The starting design is a 93-residue helical minibinder that lays its first and fourth helices against a largely helical surface of a bacterial OsmC family protein. All structures and binding outcomes here are computed predictions, and none is a measurement.

Target: MATISATYLGDLRVECTHNQSGTKIITDAPVDNHGKGEAFSPTDLCATALGTCAMTIIGLYCRNHGVDVTGAKMEITKTMVTEPRRIGRVEVVFIMPDRPYSQKEKTVIERAAQTCPVHLSLHPDVDQIFSFIWRQ

Starting design: SNEYREMLQIIMQLFEYIWDGDSSPRTVNRARRRILGVARDREDRRMIEEYFARVLRAGSEDEAAEIAAELFDYVQRRFRESQREERARRARQ

On binder helix 1, Arg5, Met12, Phe15, Glu16 and Trp19 line a strip of the target running from Leu120 past Val108 to Tyr61 and His65. Helix 4 contributes Glu61, Glu66, Ala69, Phe72, Asp73 and Gln76 along the target helix that spans Gln103 to Thr115. Further on, binder Arg80, Gln83 and Arg87 reach the target loop around Pro124. Every substitution is made in the binder.

Aspartate in place of Met12, together with asparagine in place of Glu16, is a predicted loss for binding. Met12 rests against target Tyr61, Ala112 and Thr115, while Glu16 touches Tyr61 and hydrogen-bonds to target His65. The mutant has no reliable pose. Burying a charge where methionine sits is a plausible cost, but the two effects cannot be separated.

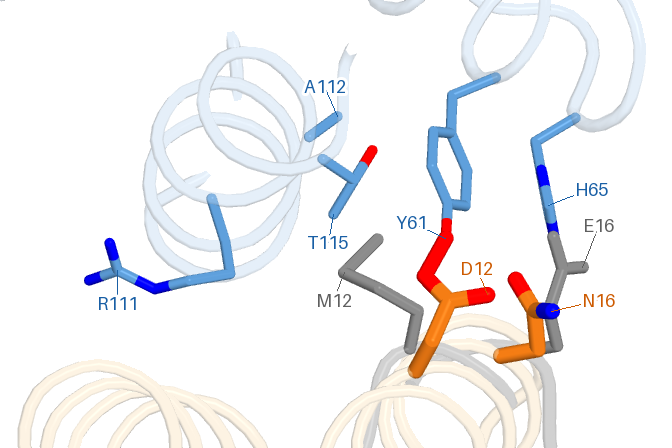
Aspartate in place of Met12 and asparagine in place of Glu16 near target Tyr61, His65 and Thr115, with old side chains gray, new ones orange and target residues blue. Dashes in these pictures mark polar contacts in a single prediction; the text counts only contacts that most of the models share.

Versus the best design so far, still the starting one, a mutant with tryptophan in place of both Asp73 and Gln83 is predicted to bind far worse. Asp73 forms a salt bridge with target Arg111, and Gln83 leans on target Pro124. No dependable complex emerges, so lost charge and added bulk both remain suspects.

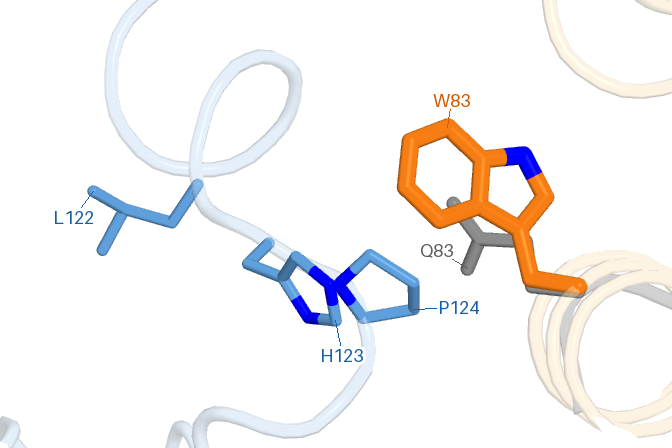
Tryptophan in place of Gln83, laid onto the earlier design's pose beside target Leu122, His123 and Pro124.

Built into the best design so far, proline in place of Phe15 greatly loosens predicted binding. The phenyl ring lies against target Val108 and Arg111. The new contacts are uncertain, but proline probably gives up nonpolar coverage and, lacking a backbone amide hydrogen, may also distort helix 1.

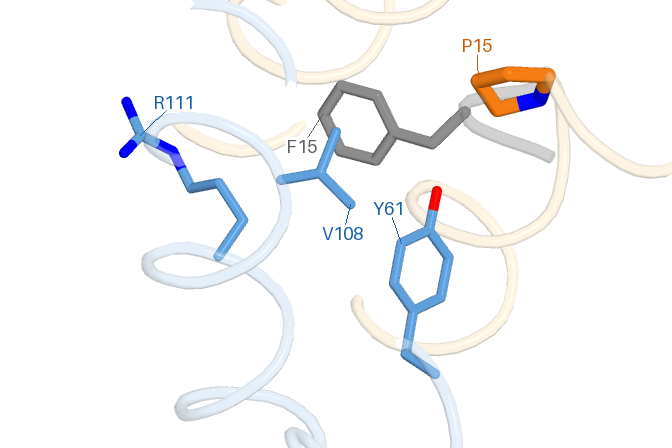
Proline in place of Phe15, with target Tyr61, Val108 and Arg111.

Leucine in place of Asp73 is a large computed loss for binding. Leucine branches much as aspartate does, but has no charge to offer target Arg111. The mutant cannot be placed with confidence, and the missing salt bridge is a likely part of the reason.

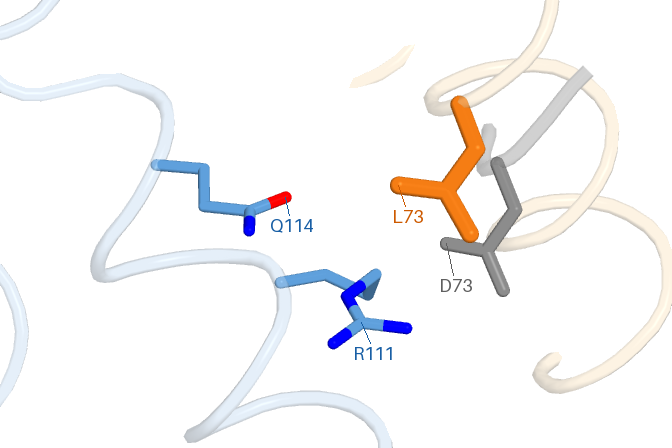
Leucine in place of Asp73, beside target Arg111 and Gln114.

Versus the best design so far, the mutant with tryptophan in place of Met12 is expected to bind far worse. Flexible methionine fits among target Tyr61, Ala112 and Thr115. A rigid indole is presumably too large for that space, though there is no trustworthy pose to confirm a clash.

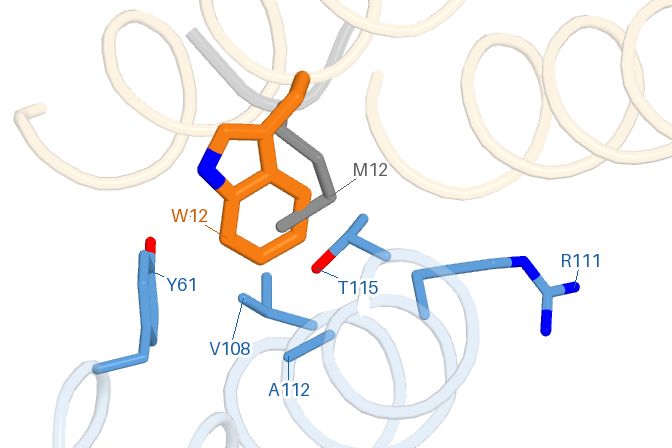
Tryptophan in place of Met12, among target Tyr61, Val108, Arg111, Ala112 and Thr115.

Introduced into the best design so far, arginine in place of Gln9 roughly preserves predicted binding. The glutamine only grazes target Thr115, and arginine finds no lasting partner, which suggests a peripheral position on helix 1. Gln9 stays.

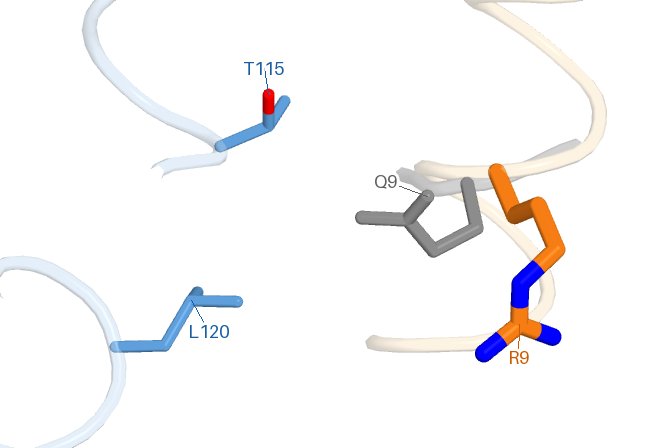
Arginine in place of Gln9, near target Thr115 and Leu120.

Serine in place of Phe15 is a large predicted loss for binding. A small hydroxyl side chain is a poor substitute for the ring that covers target Val108 and Arg111. The bound arrangement is unresolved, but the result suggests that this position needs a sizeable nonpolar group.

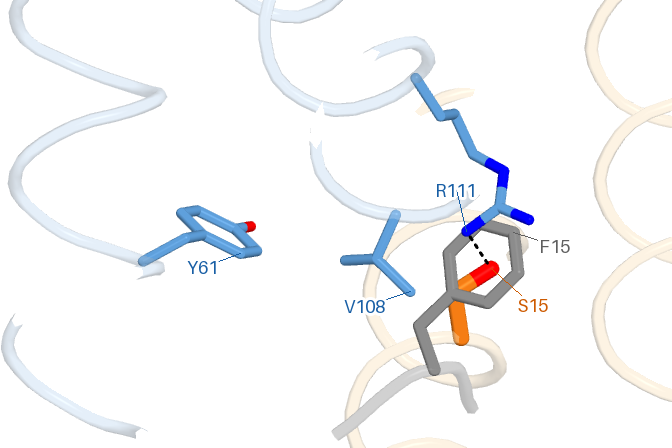
Serine in place of Phe15, with target Tyr61, Val108 and Arg111.

Compared with the best design so far, the mutant with glutamine in place of Arg5 and aspartate in place of Ala69 is modelled to bind worse. Arg5 hydrogen-bonds to the backbone of target Leu120, and Ala69 sits against target Arg111. Glutamine may fall short, or aspartate may crowd the arginine despite their opposite charges. With no reliable pose, neither can be singled out.

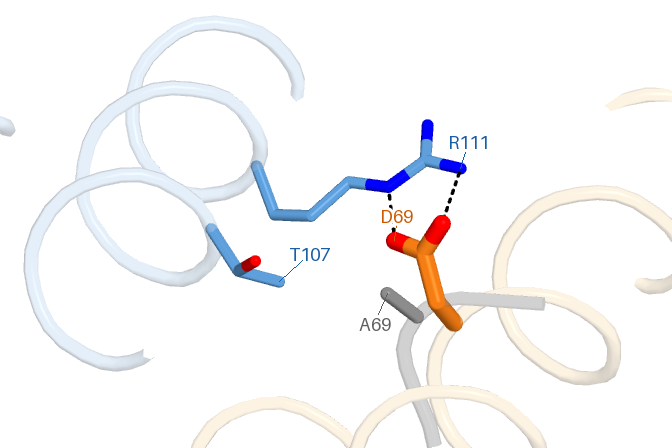
Aspartate in place of Ala69, beside target Thr107 and Arg111.

Engineered into the best design so far, glutamate in place of Trp19 sharply loosens predicted binding. The indole spans target Tyr61, His65, Val67, Glu105 and Val108. Glutamate probably leaves much of this patch bare and brings a like charge toward Glu105, although its placement is uncertain.

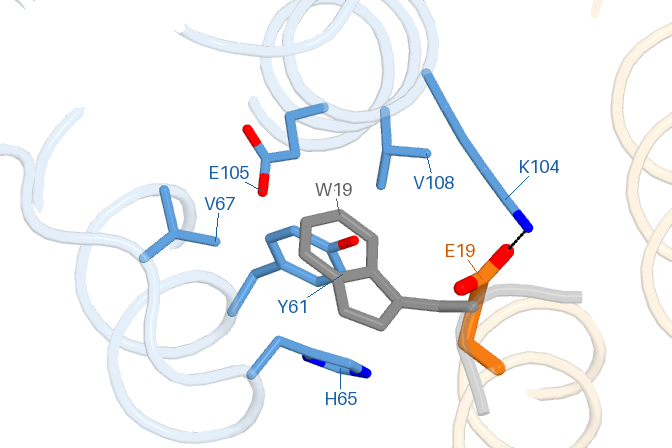
Glutamate in place of Trp19, among target Tyr61, His65, Val67, Glu105 and Val108.

Glutamate in place of Asp73 is a large loss for computed binding. The charge is unchanged and the side chain is just one methylene longer, yet no convincing complex forms. The salt bridge to target Arg111 seems to depend on reach and geometry as well as charge.

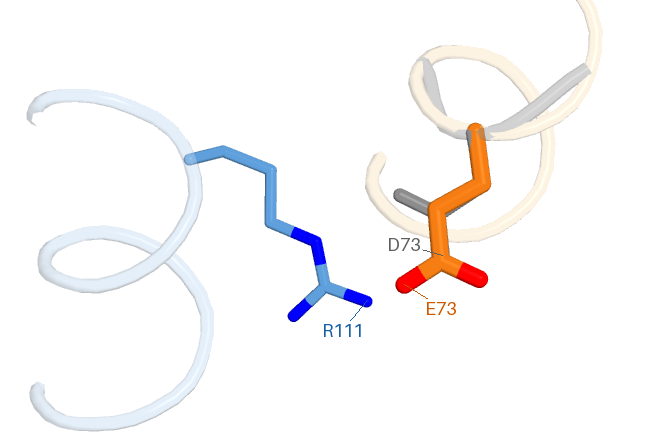
Glutamate in place of Asp73, laid onto the earlier design's pose beside target Arg111.

Versus the best design so far, the mutant with alanine in place of Asp73 is predicted to bind worse. It too lacks a settled pose, but the penalty is smaller than with leucine or glutamate. Perhaps alanine only forfeits the bridge to target Arg111, while bulkier replacements also get in the way.

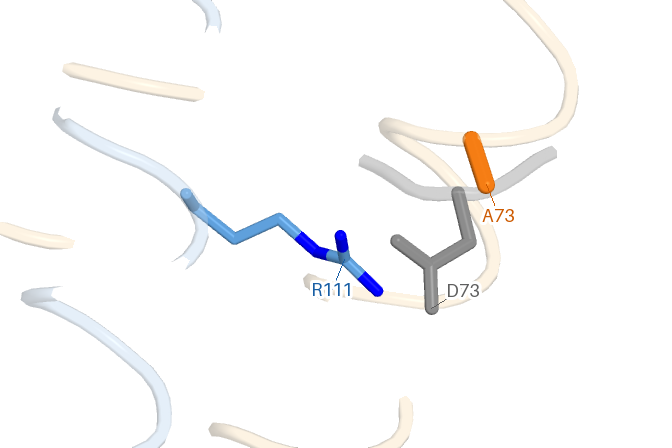
Alanine in place of Asp73, facing target Arg111.

Placed in the best design so far, tryptophan in place of Glu16 leaves predicted binding about the same. The indole keeps contact with target Tyr61 and lies against Asn64 and His65, while binder Asp20 takes over hydrogen bonding to that histidine. These exchanges may simply balance. Glu16 stays.

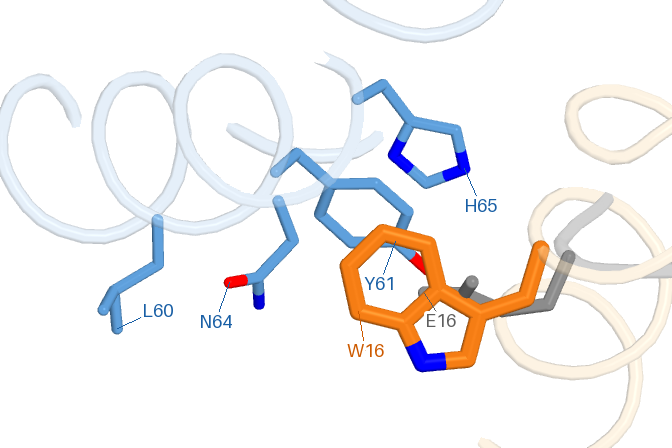
Tryptophan in place of Glu16, with target Leu60, Tyr61, Asn64 and His65.

Methionine in place of Gln76 is a predicted gain for binding. A hydrogen bond to target Gln114 gives way to packing against both Gln114 and His119. Further along helix 4, Arg80 gains a hydrogen bond to the backbone of target His119, and Arg84 meets target Pro124. Nonpolar contact appears to seat this stretch better, and Met76 is carried forward.

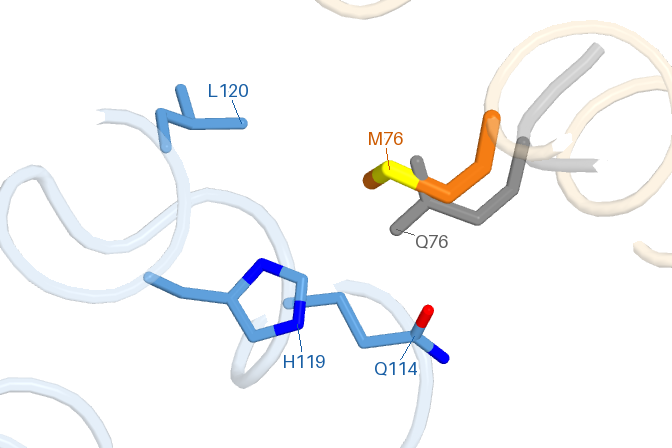
Methionine in place of Gln76, beside target Gln114, His119 and Leu120.

Versus the best design so far, now carrying Met76, the mutant with leucine in place of Phe15 is predicted to bind far better. Leucine keeps the contact with target Val108 and drops the one with Arg111. Binder Met12 now reaches target Arg111, binder Trp19 reaches target Cys62, and binder Asp20 hydrogen-bonds to target His65. A compact, helix-friendly hydrophobe may let its neighbours settle while supplying coverage that serine and proline cannot. Leu15 is kept.

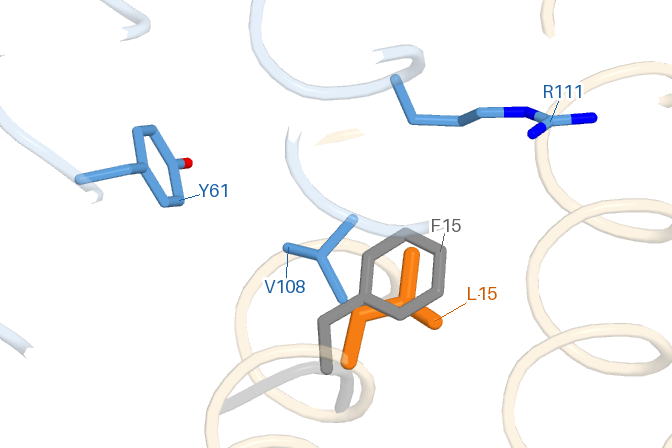
Leucine in place of Phe15, with target Tyr61, Val108 and Arg111.

Added to the best design so far, leucine in place of Arg5 and isoleucine in place of Ile87's starting residue, Arg87, together tighten predicted binding. Arg5 by now only brushes target Leu120, whereas leucine packs against it. Isoleucine keeps the contacts of Arg87 with target His123 and Pro124, and binder Ala65 gains one with target Lys104. Nonpolar groups may suit these outer sites, but the credit belongs to the pair, and both are carried forward.

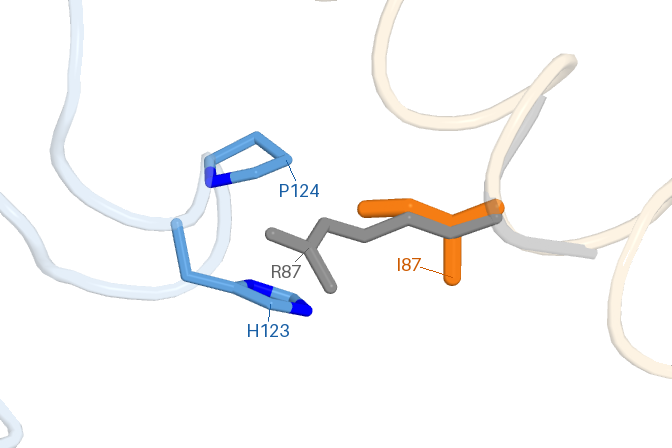
Isoleucine in place of Arg87, beside target His123 and Pro124.

Leucine in place of Met76 is predicted to be roughly binding-neutral. Both side chains lie against target Gln114 and His119, suggesting that medium nonpolar bulk matters more here than exact shape. Met76 stays.

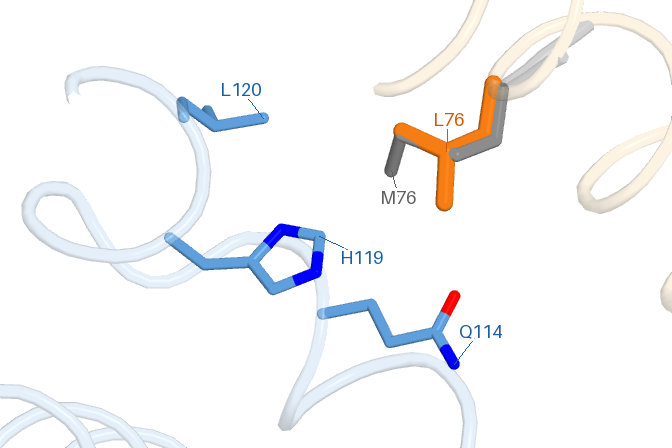
Leucine in place of Met76, beside target Gln114, His119 and Leu120.

Against the best design so far, the mutant with threonine in place of Ser23 is expected to bind about equally well. Neither residue makes a persistent target contact from this binder loop. Binder Gln83 picks up a hydrogen bond to the backbone of target Leu120, with no evident benefit. Ser23 stays.

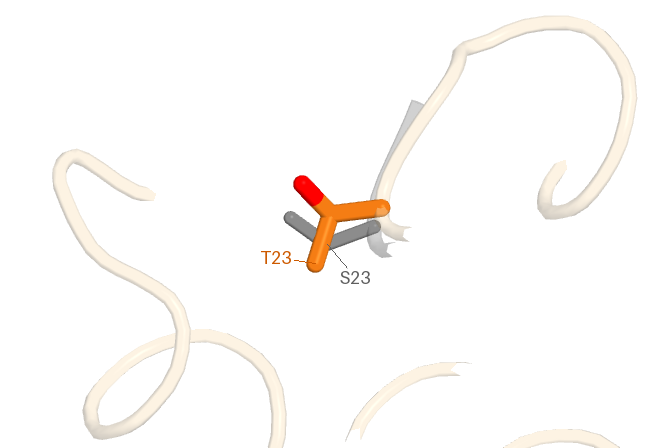
Threonine in place of Ser23, with no target residue near enough to draw.

Engineered into the best design so far, threonine in place of Glu66 and arginine in place of Asp73 greatly loosen modelled binding. Position 66 only skims the target before and after, but Arg73 replaces the salt bridge with a positive charge close to target Arg111. Binder Leu15 gains contact with that target arginine, while Trp19 loses target Ile109 and Ala65 loses target Lys104. Repulsion would fit the other Asp73 mutants, though this pair does not isolate it.

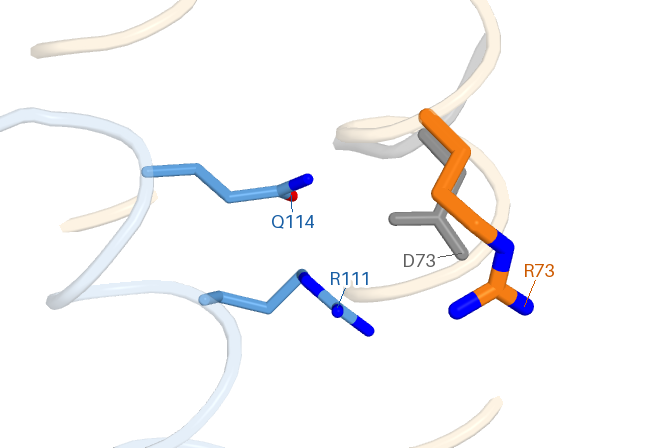
Arginine in place of Asp73, beside target Arg111 and Gln114.

Lysine in place of Glu66 is computed to be about binding-neutral. Glutamate lightly touches target Gln103 and Thr107, and lysine just grazes Thr107. Tolerance of a charge reversal suggests that this position contributes little, and points toward Arg73 as the main liability in the preceding mutant. Glu66 stays.

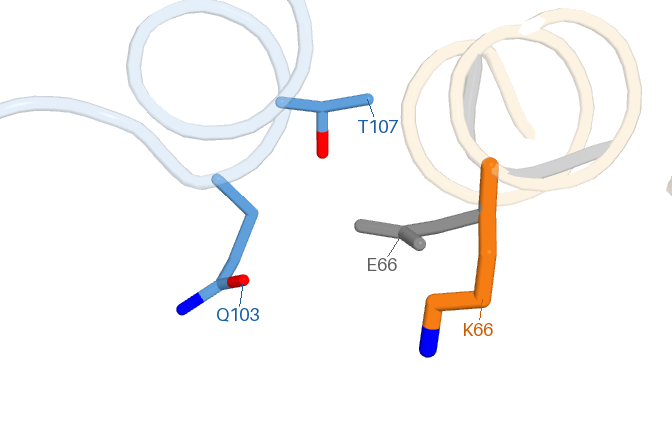
Lysine in place of Glu66, near target Gln103 and Thr107.

The best design overall has leucine in place of both Arg5 and Phe15, methionine in place of Gln76 and isoleucine in place of Arg87. Its interface is modelled with confidence, and it is predicted to bind far better than the start.

Final design: SNEYLEMLQIIMQLLEYIWDGDSSPRTVNRARRRILGVARDREDRRMIEEYFARVLRAGSEDEAAEIAAELFDYVMRRFRESQREEIARRARQ

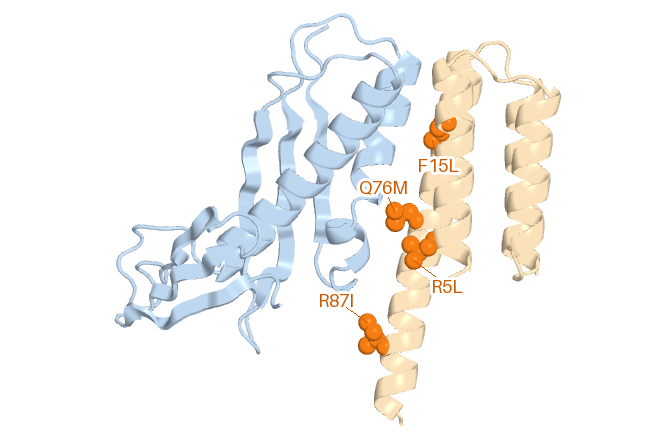
The whole final complex, with the target pale blue, the binder pale orange and side chains that differ from the start as orange spheres.

Against this target, the predictions favor a carefully sized nonpolar face on binder helix 1: flexible methionine at 12, compact leucine at 15 against target Val108, and tryptophan at 19 across the patch around target Tyr61. On helix 4 they favor aspartate specifically at 73, paired with target Arg111, and methionine or leucine at 76 against target Gln114 and His119. Binder Leu5 and Ile87 are favored as a pair, while positions 9, 16, 23 and 66 tolerate the single substitutions tried. The predictions argue against a bulky ring at 12, proline or a small polar residue at 15, an acid at 19, and every tested replacement for Asp73, even one that keeps its charge.